The target is a DUF433 domain-containing protein from candidate division MSBL1.

Target sequence: MSEVKGKGSKIVKNEEVLGGKPRIEGTRIGVVDIVELYSELDYHPERIATELDLRIEQVFSALQYFYEHPNEIREEMKKRRNCSKNG

Starting nanobody, numbered sequentially along the chain: QVQLVESGGGLVQAGGSLTLSCVASGRTDEIRSMGWFRQAPGKEREFVAAISIFLRNTNYADSVKGRFTISRDDAKNTVYLQMNSLKPEETAVYYCAAGFYLYVPRGSESYHYWGQGTQVTVSS

Predicted structure:
Amino acid sequence: MSEVKGKGSKIVKNEEVLGGKPRIEGTRIGVVDIVELYSELDYHPERIATELDLRIEQVFSALQYFYEHPNEIREEMKKRRNCSKNG
Amino acid sequence: QVQLVESGGGLVQAGGSLTLSCVASGRTDEIRSMGWFRQAPGKEREFVAAISIFLRNTNYADSVKGRFTISRDDAKNTVYLQMNSLKPEETAVYYCAAGFYLYVPRGSESYHYWGQGTQVTVSS
Repeated sequence: MSEVKGKGSKIVKNEEVLGGKPRIEGTRIGVVDIVELYSELDYHPERIATELDLRIEQVFSALQYFYEHPNEIREEMKKRRNCSKNG
Repeated sequence: QVQLVESGGGLVQAGGSLTLSCVASGRTDEIRSMGWFRQAPGKEREFVAAISIFLRNTNYADSVKGRFTISRDDAKNTVYLQMNSLKPEETAVYYCAAGFYLYVPRGSESYHYWGQGTQVTVSS
């Protein structure tokens, strides 16, 4: 098989998906989605993986991205909260 | 940037069944939950059911548990509400809603996009 296997756990940005927000490669699951479950709902990483049908290394890649780029992700979380307040 | 269109409403006799559909279009990639609210004349809009796009968990109002089932078709960006054993007091306009939260809140304030509504009339 000539295909590269490592892309399944990477964090990527594409303008066509989530407006270019960081996400788990091959999914529509953004880093902010993982961080919300982990930080706000207190899900253990294994539960996050099970409930989102992800491999555990994908969950940890998203959390690592958050710890390396916290301001980017915190700003995204703020925008999400503000958009839903008026509903 | 997201449009929600309900369908499937109509007139049904008490004890009967209906299936409502809600199709999302536009920039749907950020939607994390979808659900249904209903509003009868002179009453406040009330939560009926909601489903997470990714977590596969659901939330139902107590009054509909066991009779209503929410489900989704990811390929079509569509959410369905199967309503069985309908009661006359369930006559209302049913609204589709969509939001950004992975969990499925009951409060209307947590949903950002709303459809125009579809009428369900349950006759005695």

All structures and outcomes here come from a prediction model rather than from measurement, and real binding may differ.

## Position 100

Binder Phe100, in CDR3, rests against target Arg80 and Cys83. What does F100L do?

The calculation favors it, and the mutant becomes the parent sequence. Leu100 gives up Cys83 but stays against Arg80 and hydrogen-bonds to it through its own backbone. Binder Tyr101 also reaches Arg80, while binder Leu55 leaves target Glu51. The smaller side chain may let the loop settle closer.

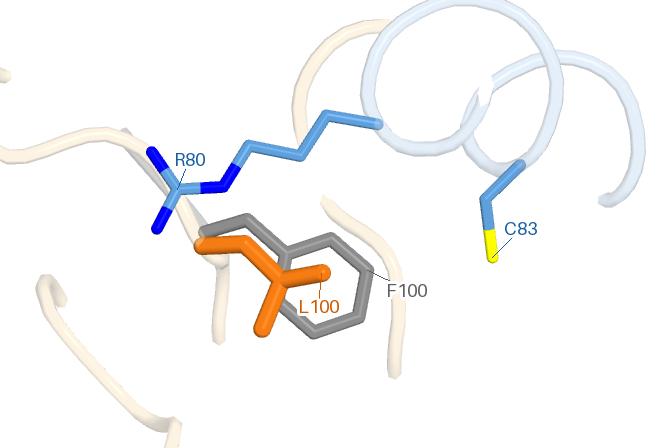
F100L beside target Arg80 and Cys83, with the old side chain in gray, the new one in orange and target residues in blue. In every panel, a dashed line is a polar contact in that particular model; the discussion ignores those that don't recur across predictions.

## Positions 31 and 55

Binder Ile31, in CDR1, has no lasting target contact, while Leu55, in CDR2, lies against target Leu37 and Leu52. How does I31L+L55Y fare?

It is strongly disfavored. Leu31 remains out of contact, and Tyr55 keeps target Leu52 but trades Leu37 for Ile29. A bulky ring may fit this hydrophobic patch poorly, although the change at 31 could also disturb CDR1.

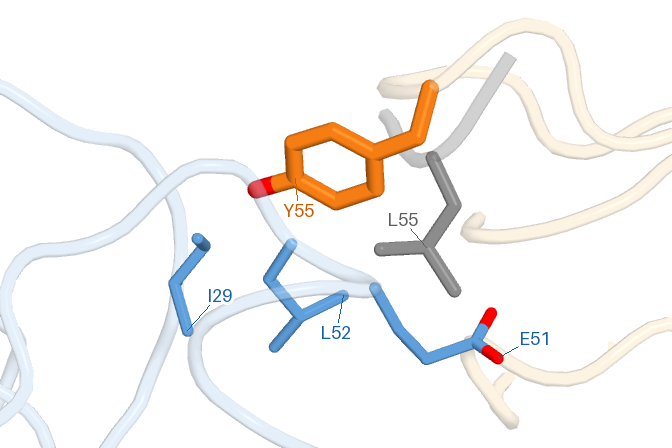
L55Y with target Ile29, Glu51 and Leu52, the old binder overlaid on the new pose.

## Position 54

Binder Phe54, in CDR2, leans on target Arg28. Can leucine take its place in F54L?

The calculation disfavors the swap. Leu54 loses Arg28 and only grazes target Ile29, Asp33, Glu51 and Leu52. An aromatic face pairs well with arginine, and in this background the leucine seems to find nothing in exchange.

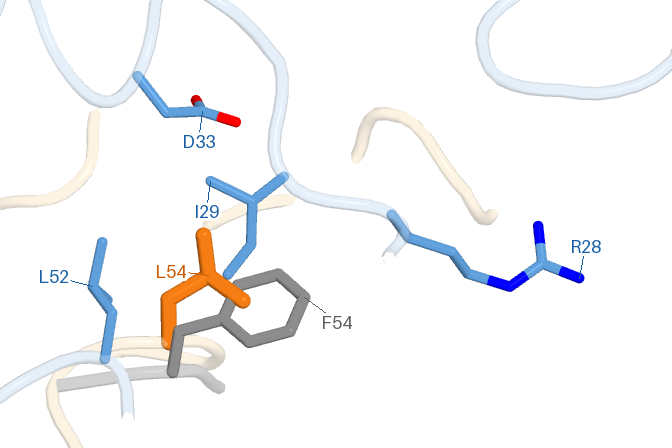
F54L among target Arg28, Ile29, Asp33 and Leu52.

## Positions 54, 101 and 102

Binder Phe54 still touches target Arg28. In CDR3, Tyr101 contacts target Glu36 and Arg80 and hydrogen-bonds to the Arg81 backbone, while Leu102 covers target Asp33 and Leu37. What comes of F54L+Y101R+L102V?

This mutant is favored and becomes the parent sequence. Arg101 forms salt bridges with target Glu36 and Glu40 and stays against Arg80, though it sits near the like-charged Arg81. Val102 keeps the leucine's partners and adds packing and a backbone hydrogen bond with Glu36. Leu54 now rests on Asp33, and binder Asp29 pairs with target Arg28.

Since F54L alone was disfavored, the gain probably comes from the CDR3 mutations or from the combination. A positive charge suits this acidic helix, but Arg101 cannot be credited separately.

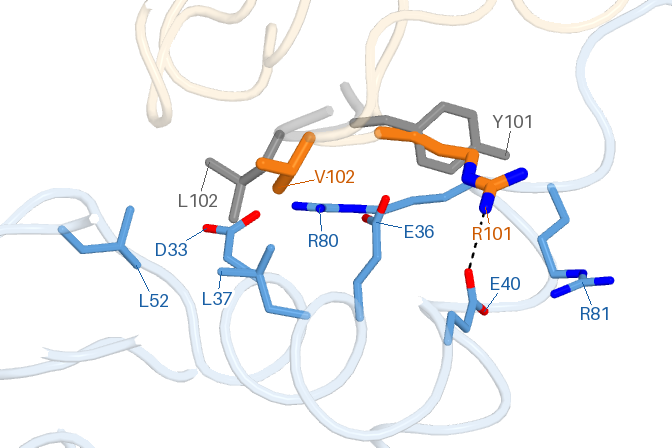
Y101R and L102V with target Asp33, Glu36, Leu37, Glu40, Leu52, Arg80 and Arg81.

## Position 32

Binder Arg32, in CDR1, packs against target Asp33, forms a salt bridge with it and hydrogen-bonds to the Arg28 backbone, while lying near the positive Arg80. What happens with R32Q?

It is strongly disfavored, and the model can no longer place the binder reliably. Glutamine can donate hydrogen bonds but is shorter and uncharged. Arginine's reach and its charged, flat tip probably anchor the interface.

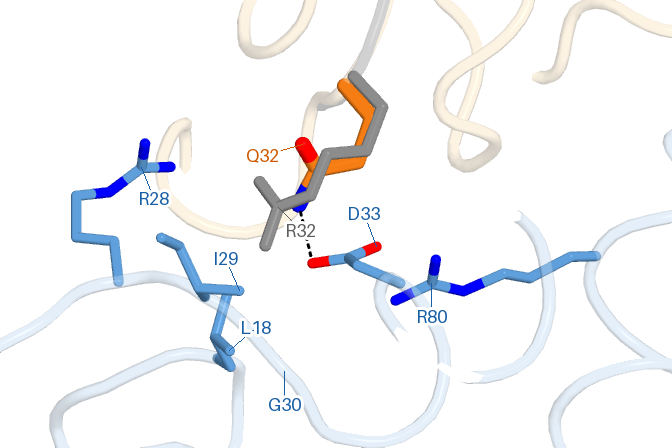
R32Q with target Leu18, Arg28, Ile29, Gly30, Asp33 and Arg80.

## Positions 32 and 109

Binder Arg32 links target Asp33 and the Arg28 backbone, whereas Glu109, in CDR3, only brushes target Cys83. How is R32G+E109D received?

The calculation strongly disfavors it and finds no dependable arrangement. Glycine removes the whole side chain at 32, which is the likelier cause given R32Q, though this mutant cannot separate the mutations.

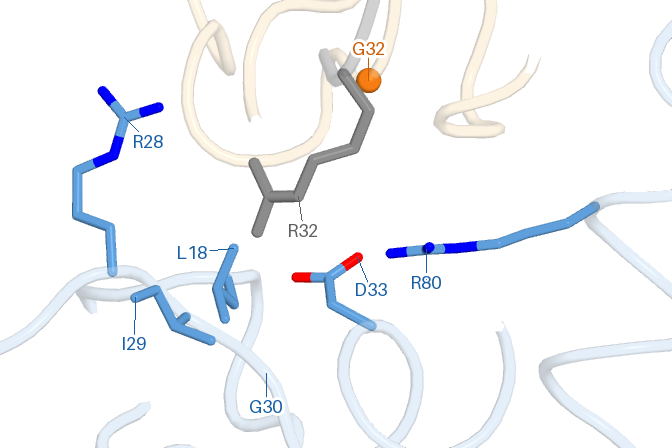
R32G with target Leu18, Arg28, Ile29, Gly30, Asp33 and Arg80.

## Position 55

In the current parent sequence, binder Leu55 sits against target Leu37. Does moving the side chain's branch point, with L55I, matter?

The outcome is essentially unchanged, so leucine stays. Ile55 keeps Leu37 and also reaches target Tyr43 and Glu51. Elsewhere, binder Tyr103 gains a hydrogen bond to target Glu36, while binder His112 loses one to target Arg80. Either medium-sized aliphatic residue appears to serve.

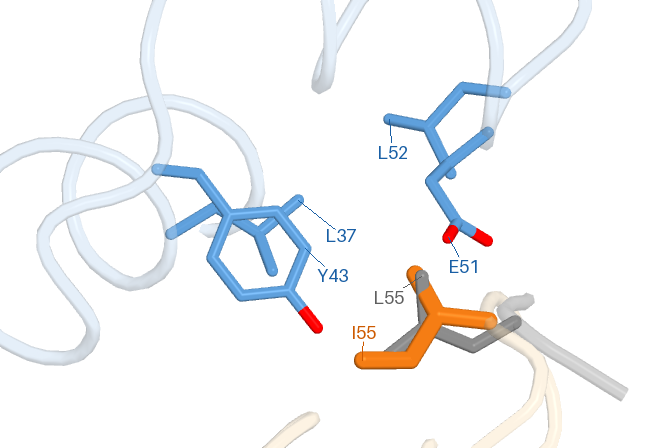
L55I with target Leu37, Tyr43, Glu51 and Leu52.

## Positions 30, 102 and 111

Binder Glu30, in CDR1, touches target Leu18 and pairs with Lys21, close to the like-charged Glu76. Val102 contacts target Asp33, Glu36 and Leu37, and Tyr111, in CDR3, skims Cys83. What does E30P+V102G+Y111L bring?

The mutant is strongly disfavored, and its placement is uncertain. Proline removes a charge and constrains CDR1, while glycine strips a central side chain from CDR3. Either could be responsible, and a share for Leu111 cannot be excluded.

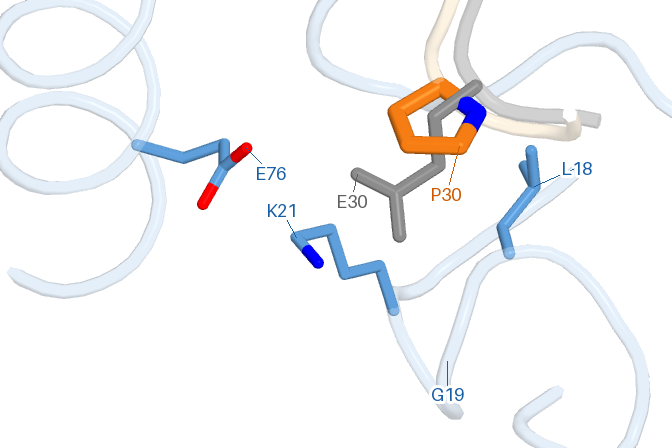
E30P, overlaid on the earlier pose, with target Leu18, Gly19, Lys21 and Glu76.

## Position 30

Binder Glu30 has both a partner, target Lys21, and an acidic neighbor, target Glu76. How does the uncharged ring of E30Y compare?

It is disfavored. Tyr30 lies against target Leu18 and Gly19 and hydrogen-bonds to the Leu18 backbone, but the salt bridge is gone, and binder His112 stops packing against target Arg80. Pairing with Lys21 appears to be worth more than the added loop contact.

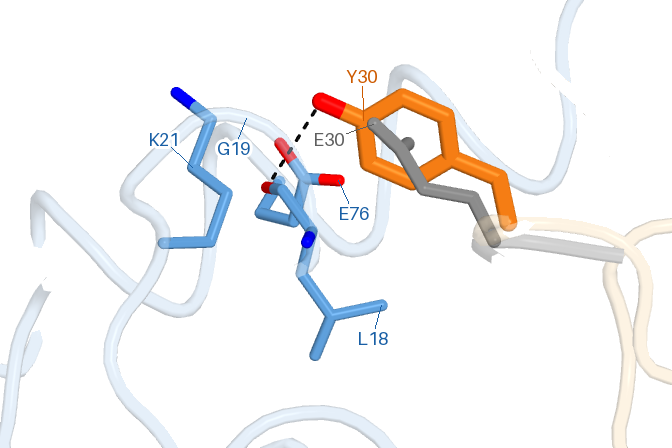
E30Y with target Leu18, Gly19, Lys21 and Glu76.

## Position 109

Binder Glu109 has only a glancing contact with target Cys83. What does E109D do on its own?

The calculation is indifferent, and the mutation is not kept. Asp109 is just as peripheral, although binder His112 loses its contact with Cys83. This points to the loss of Arg32 as the main problem in R32G+E109D.

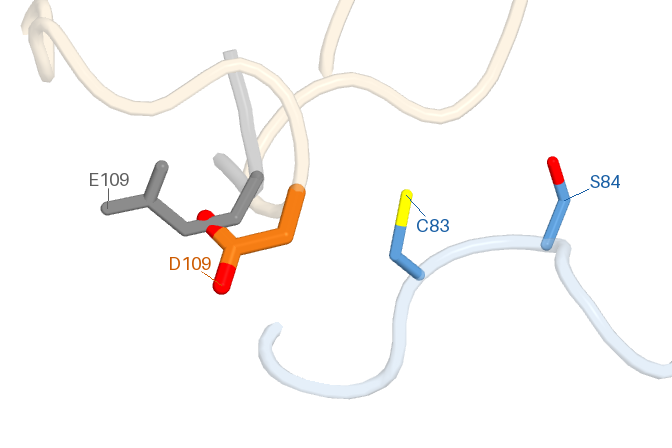
E109D near target Cys83 and Ser84.

## Positions 32, 100 and 102

Binder Arg32 pairs with target Asp33, Leu100 holds target Arg80, and Val102 lies on target Asp33, Glu36 and Leu37. What is the effect of R32K+L100F+V102E?

It is strongly disfavored, with no trustworthy pose. Lysine keeps the charge but lacks arginine's spread of hydrogen-bond donors, Phe100 undoes an earlier gain, and Glu102 would put an acid beside target acids. Each is a plausible cost.

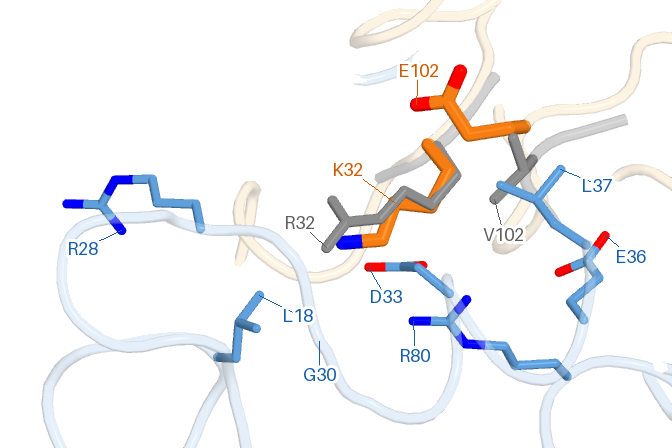
R32K and V102E, overlaid on the earlier pose, with target Leu18, Arg28, Gly30, Asp33, Glu36, Leu37 and Arg80.

## Positions 54 and 100

Binder Leu54 rests on target Asp33, and Leu100 packs against and hydrogen-bonds to target Arg80. Where does L54A+L100F land?

The calculation strongly disfavors it. Ala54 leaves Asp33 and hardly reaches target Glu51 and Leu52. Phe100 keeps the Arg80 interactions and regains Cys83, but binder His112 loses its hold on Arg80. Alanine may be too small, and the ring may displace His112, but their shares are unknown.

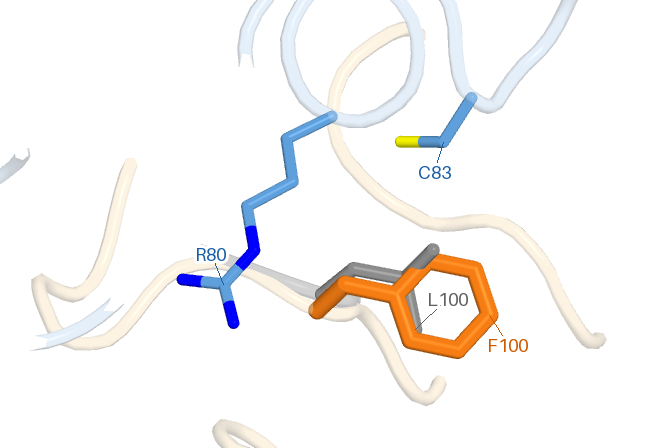
L100F beside target Arg80 and Cys83.

## Positions 54 and 55

Binder Leu54 and Leu55 lie against target Asp33 and Leu37, respectively. What if both turn polar, in L54N+L55K?

The pair is strongly disfavored, and no reliable complex emerges. Although there are target acids nearby, this part of CDR2 probably needs nonpolar bulk, which asparagine and lysine supply less well.

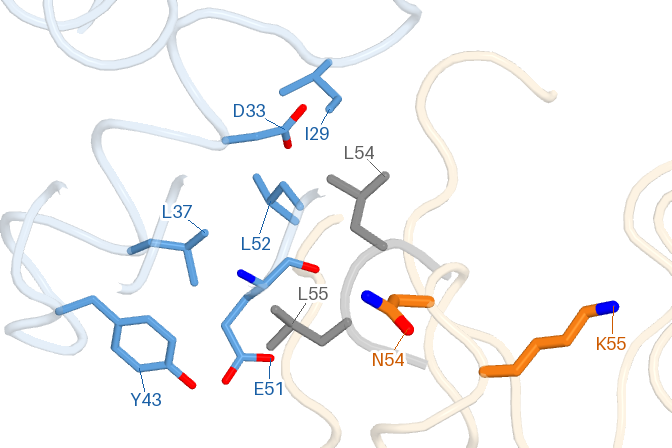
L54N and L55K, overlaid on the earlier pose, with target Ile29, Asp33, Leu37, Tyr43, Glu51 and Leu52.

## Positions 33 and 105

Neither binder Ser33, in CDR1, nor Pro105, in CDR3, touches the target consistently. What does S33T+P105R do?

It is favored, and both mutations enter the parent sequence. Thr33 and Arg105 make no steady target contact either, so contacts do not explain the gain. An effect on loop shape is possible, from either mutation or both.

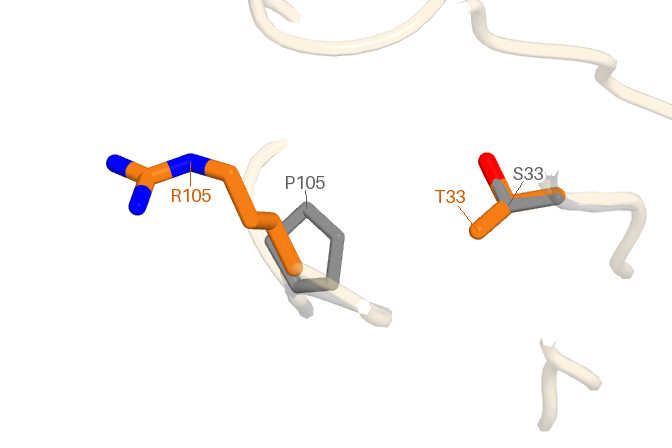
S33T and P105R, with no target residue close enough to be drawn.

## Position 103

Binder Tyr103, in CDR3, lies along target Glu36, Glu40 and Leu41 and hydrogen-bonds to Glu40. How much does removing its hydroxyl, with Y103F, matter?

The mutant is neither favored nor disfavored, and tyrosine is retained. Phe103 loses the hydrogen bond and the Glu36 contact but still covers Glu40 and Leu41. The ring seems to supply most of what this position contributes.

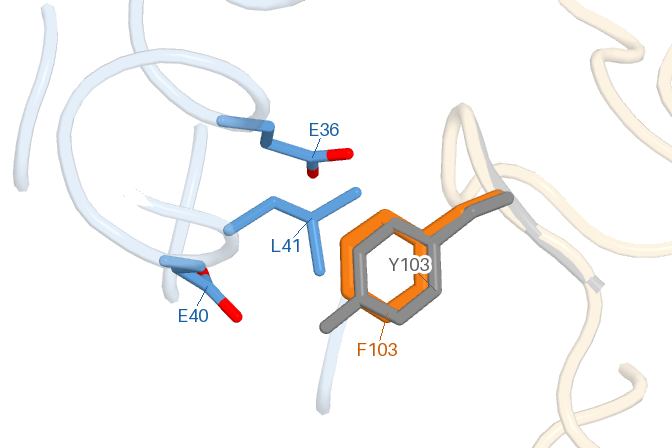
Y103F with target Glu36, Glu40 and Leu41.

## Positions 27, 32 and 111

Binder Arg27, in CDR1, grazes target Glu15 and Gly19, Arg32 engages target Asp33 and Arg28, and Tyr111 brushes target Cys83. How does R27E+R32L+Y111F turn out?

Strongly disfavored, this mutant has no convincing pose. Leucine at 32 can form neither the salt bridge nor the side-chain hydrogen bond. That is the likeliest cause, though the charge reversal near target Glu15 may add to it.

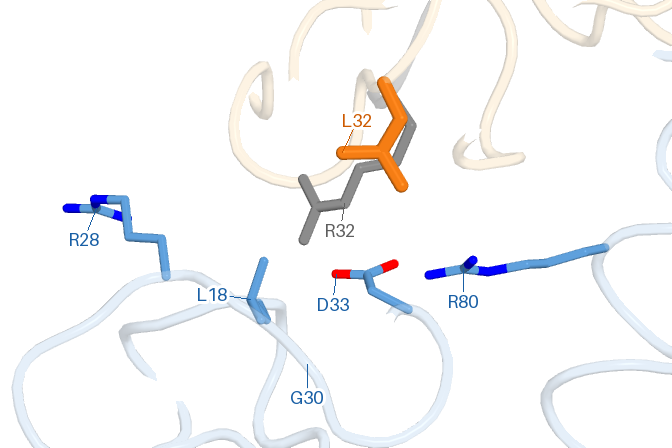
R32L with target Leu18, Arg28, Gly30, Asp33 and Arg80.

## Positions 29 and 111

Binder Asp29, in CDR1, packs against target Leu18, hydrogen-bonds to its backbone and forms a salt bridge with target Arg28. Tyr111 barely reaches target Cys83. What follows from D29Y+Y111D?

The calculation strongly disfavors it. Tyr29 touches Leu18 and Gly19 without the polar interactions, and binder Glu30 slips off Leu18. Asp111 only skims target Arg80, Arg81 and Cys83. Binder Leu100, Ser110 and Tyr113 gain contact with Cys83 as His112 loses it. Losing Asp29 probably outweighs these additions, though neither mutation is tested alone.

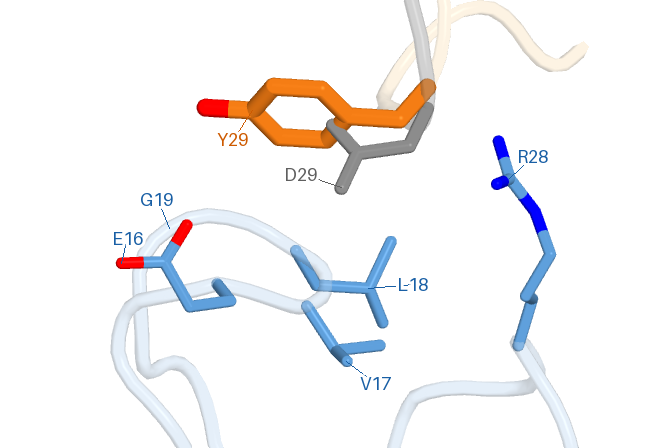
D29Y with target Glu16, Val17, Leu18, Gly19 and Arg28.

## Positions 32, 110 and 111

Binder Arg32 sits between target Asp33 and Arg80, bonded to the Arg28 backbone, while Ser110 and Tyr111 lightly touch target Cys83. What does R32E+S110Y+Y111Q yield?

It is strongly disfavored, leaving the binder's position unresolved. Glu32 might complement Arg80, but it would face Asp33 with the same charge. That probably matters more than the peripheral mutations.

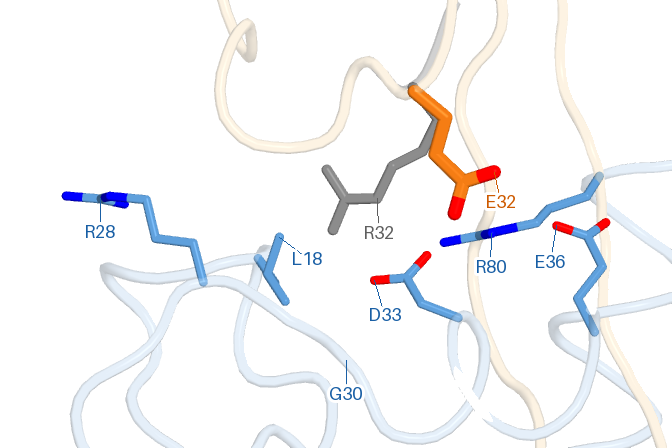
R32E, overlaid on the earlier pose, with target Leu18, Arg28, Gly30, Asp33, Glu36 and Arg80.

## Positions 32 and 102

Binder Arg32 and Val102 both meet target Asp33, with Arg32 also bonding to Arg28 and Val102 touching Glu36 and Leu37. How does the chemically conservative R32K+V102L do?

It too is strongly disfavored, and the model settles on no credible pose. Leu102 was accommodated in earlier designs, so suspicion falls on Lys32. Positive charge alone seems insufficient there, although lysine is never tested by itself.

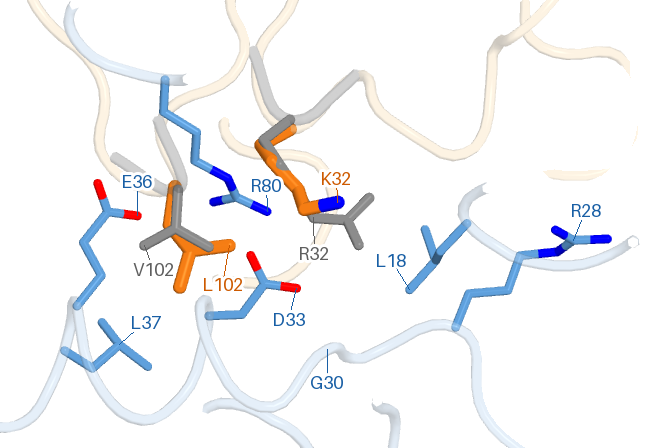
R32K and V102L with target Leu18, Arg28, Gly30, Asp33, Glu36, Leu37 and Arg80.

## The resulting design

The best design carries S33T+F54L+F100L+Y101R+L102V+P105R. The calculation strongly favors it over the starting nanobody and predicts its interface with confidence.

Final sequence: QVQLVESGGGLVQAGGSLTLSCVASGRTDEIRTMGWFRQAPGKEREFVAAISILLRNTNYADSVKGRFTISRDDAKNTVYLQMNSLKPEETAVYYCAAGLRVYVRRGSESYHYWGQGTQVTVSS

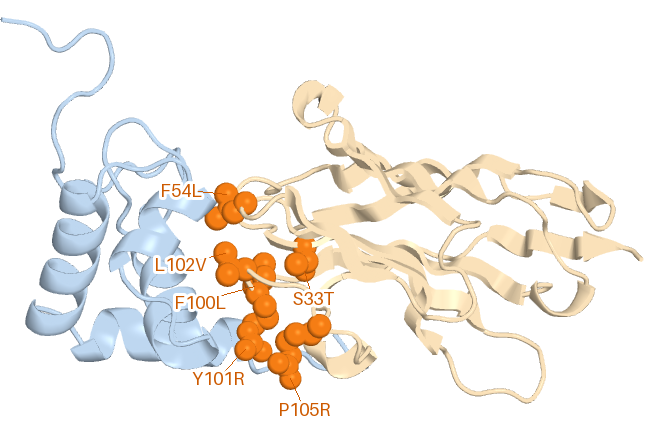
The final complex, with the target in pale blue, the binder in pale orange and the side chains that differ from the start as orange spheres.

The predictions favor a CDR1 that matches the target's charges. Binder Arg32, against target Asp33 and the Arg28 backbone, has the strongest support, since every mutant lacking it loses a reliable pose. Acids at binder 29 and 30 suit target Arg28 and Lys21 while lying against Leu18.

In CDR3, they favor leucine at 100 against target Arg80, with binder His112 alongside. Arg101 facing target Glu36 and Glu40 and a compact Val102 over Asp33, Glu36 and Leu37 are favored as part of one combination. An aromatic ring at 103 covers target Glu40 and Leu41, and its hydroxyl is optional. In CDR2, leucine or isoleucine at 55 suits target Leu37, while Leu54 is supported only together with the changes at 101 and 102. Thr33 and Arg105 are favored as a pair without steady target contact.

The predictions argue against replacing Arg32, even with lysine, and against trading the CDR1 acids for aromatic rings. On the evidence of combined mutations, they also discourage tiny or polar residues at 54, tyrosine or lysine at 55, and glycine or glutamate at 102. Extra contact with target Cys83, at the edge of the site, does not appear to make up for losses at these positions.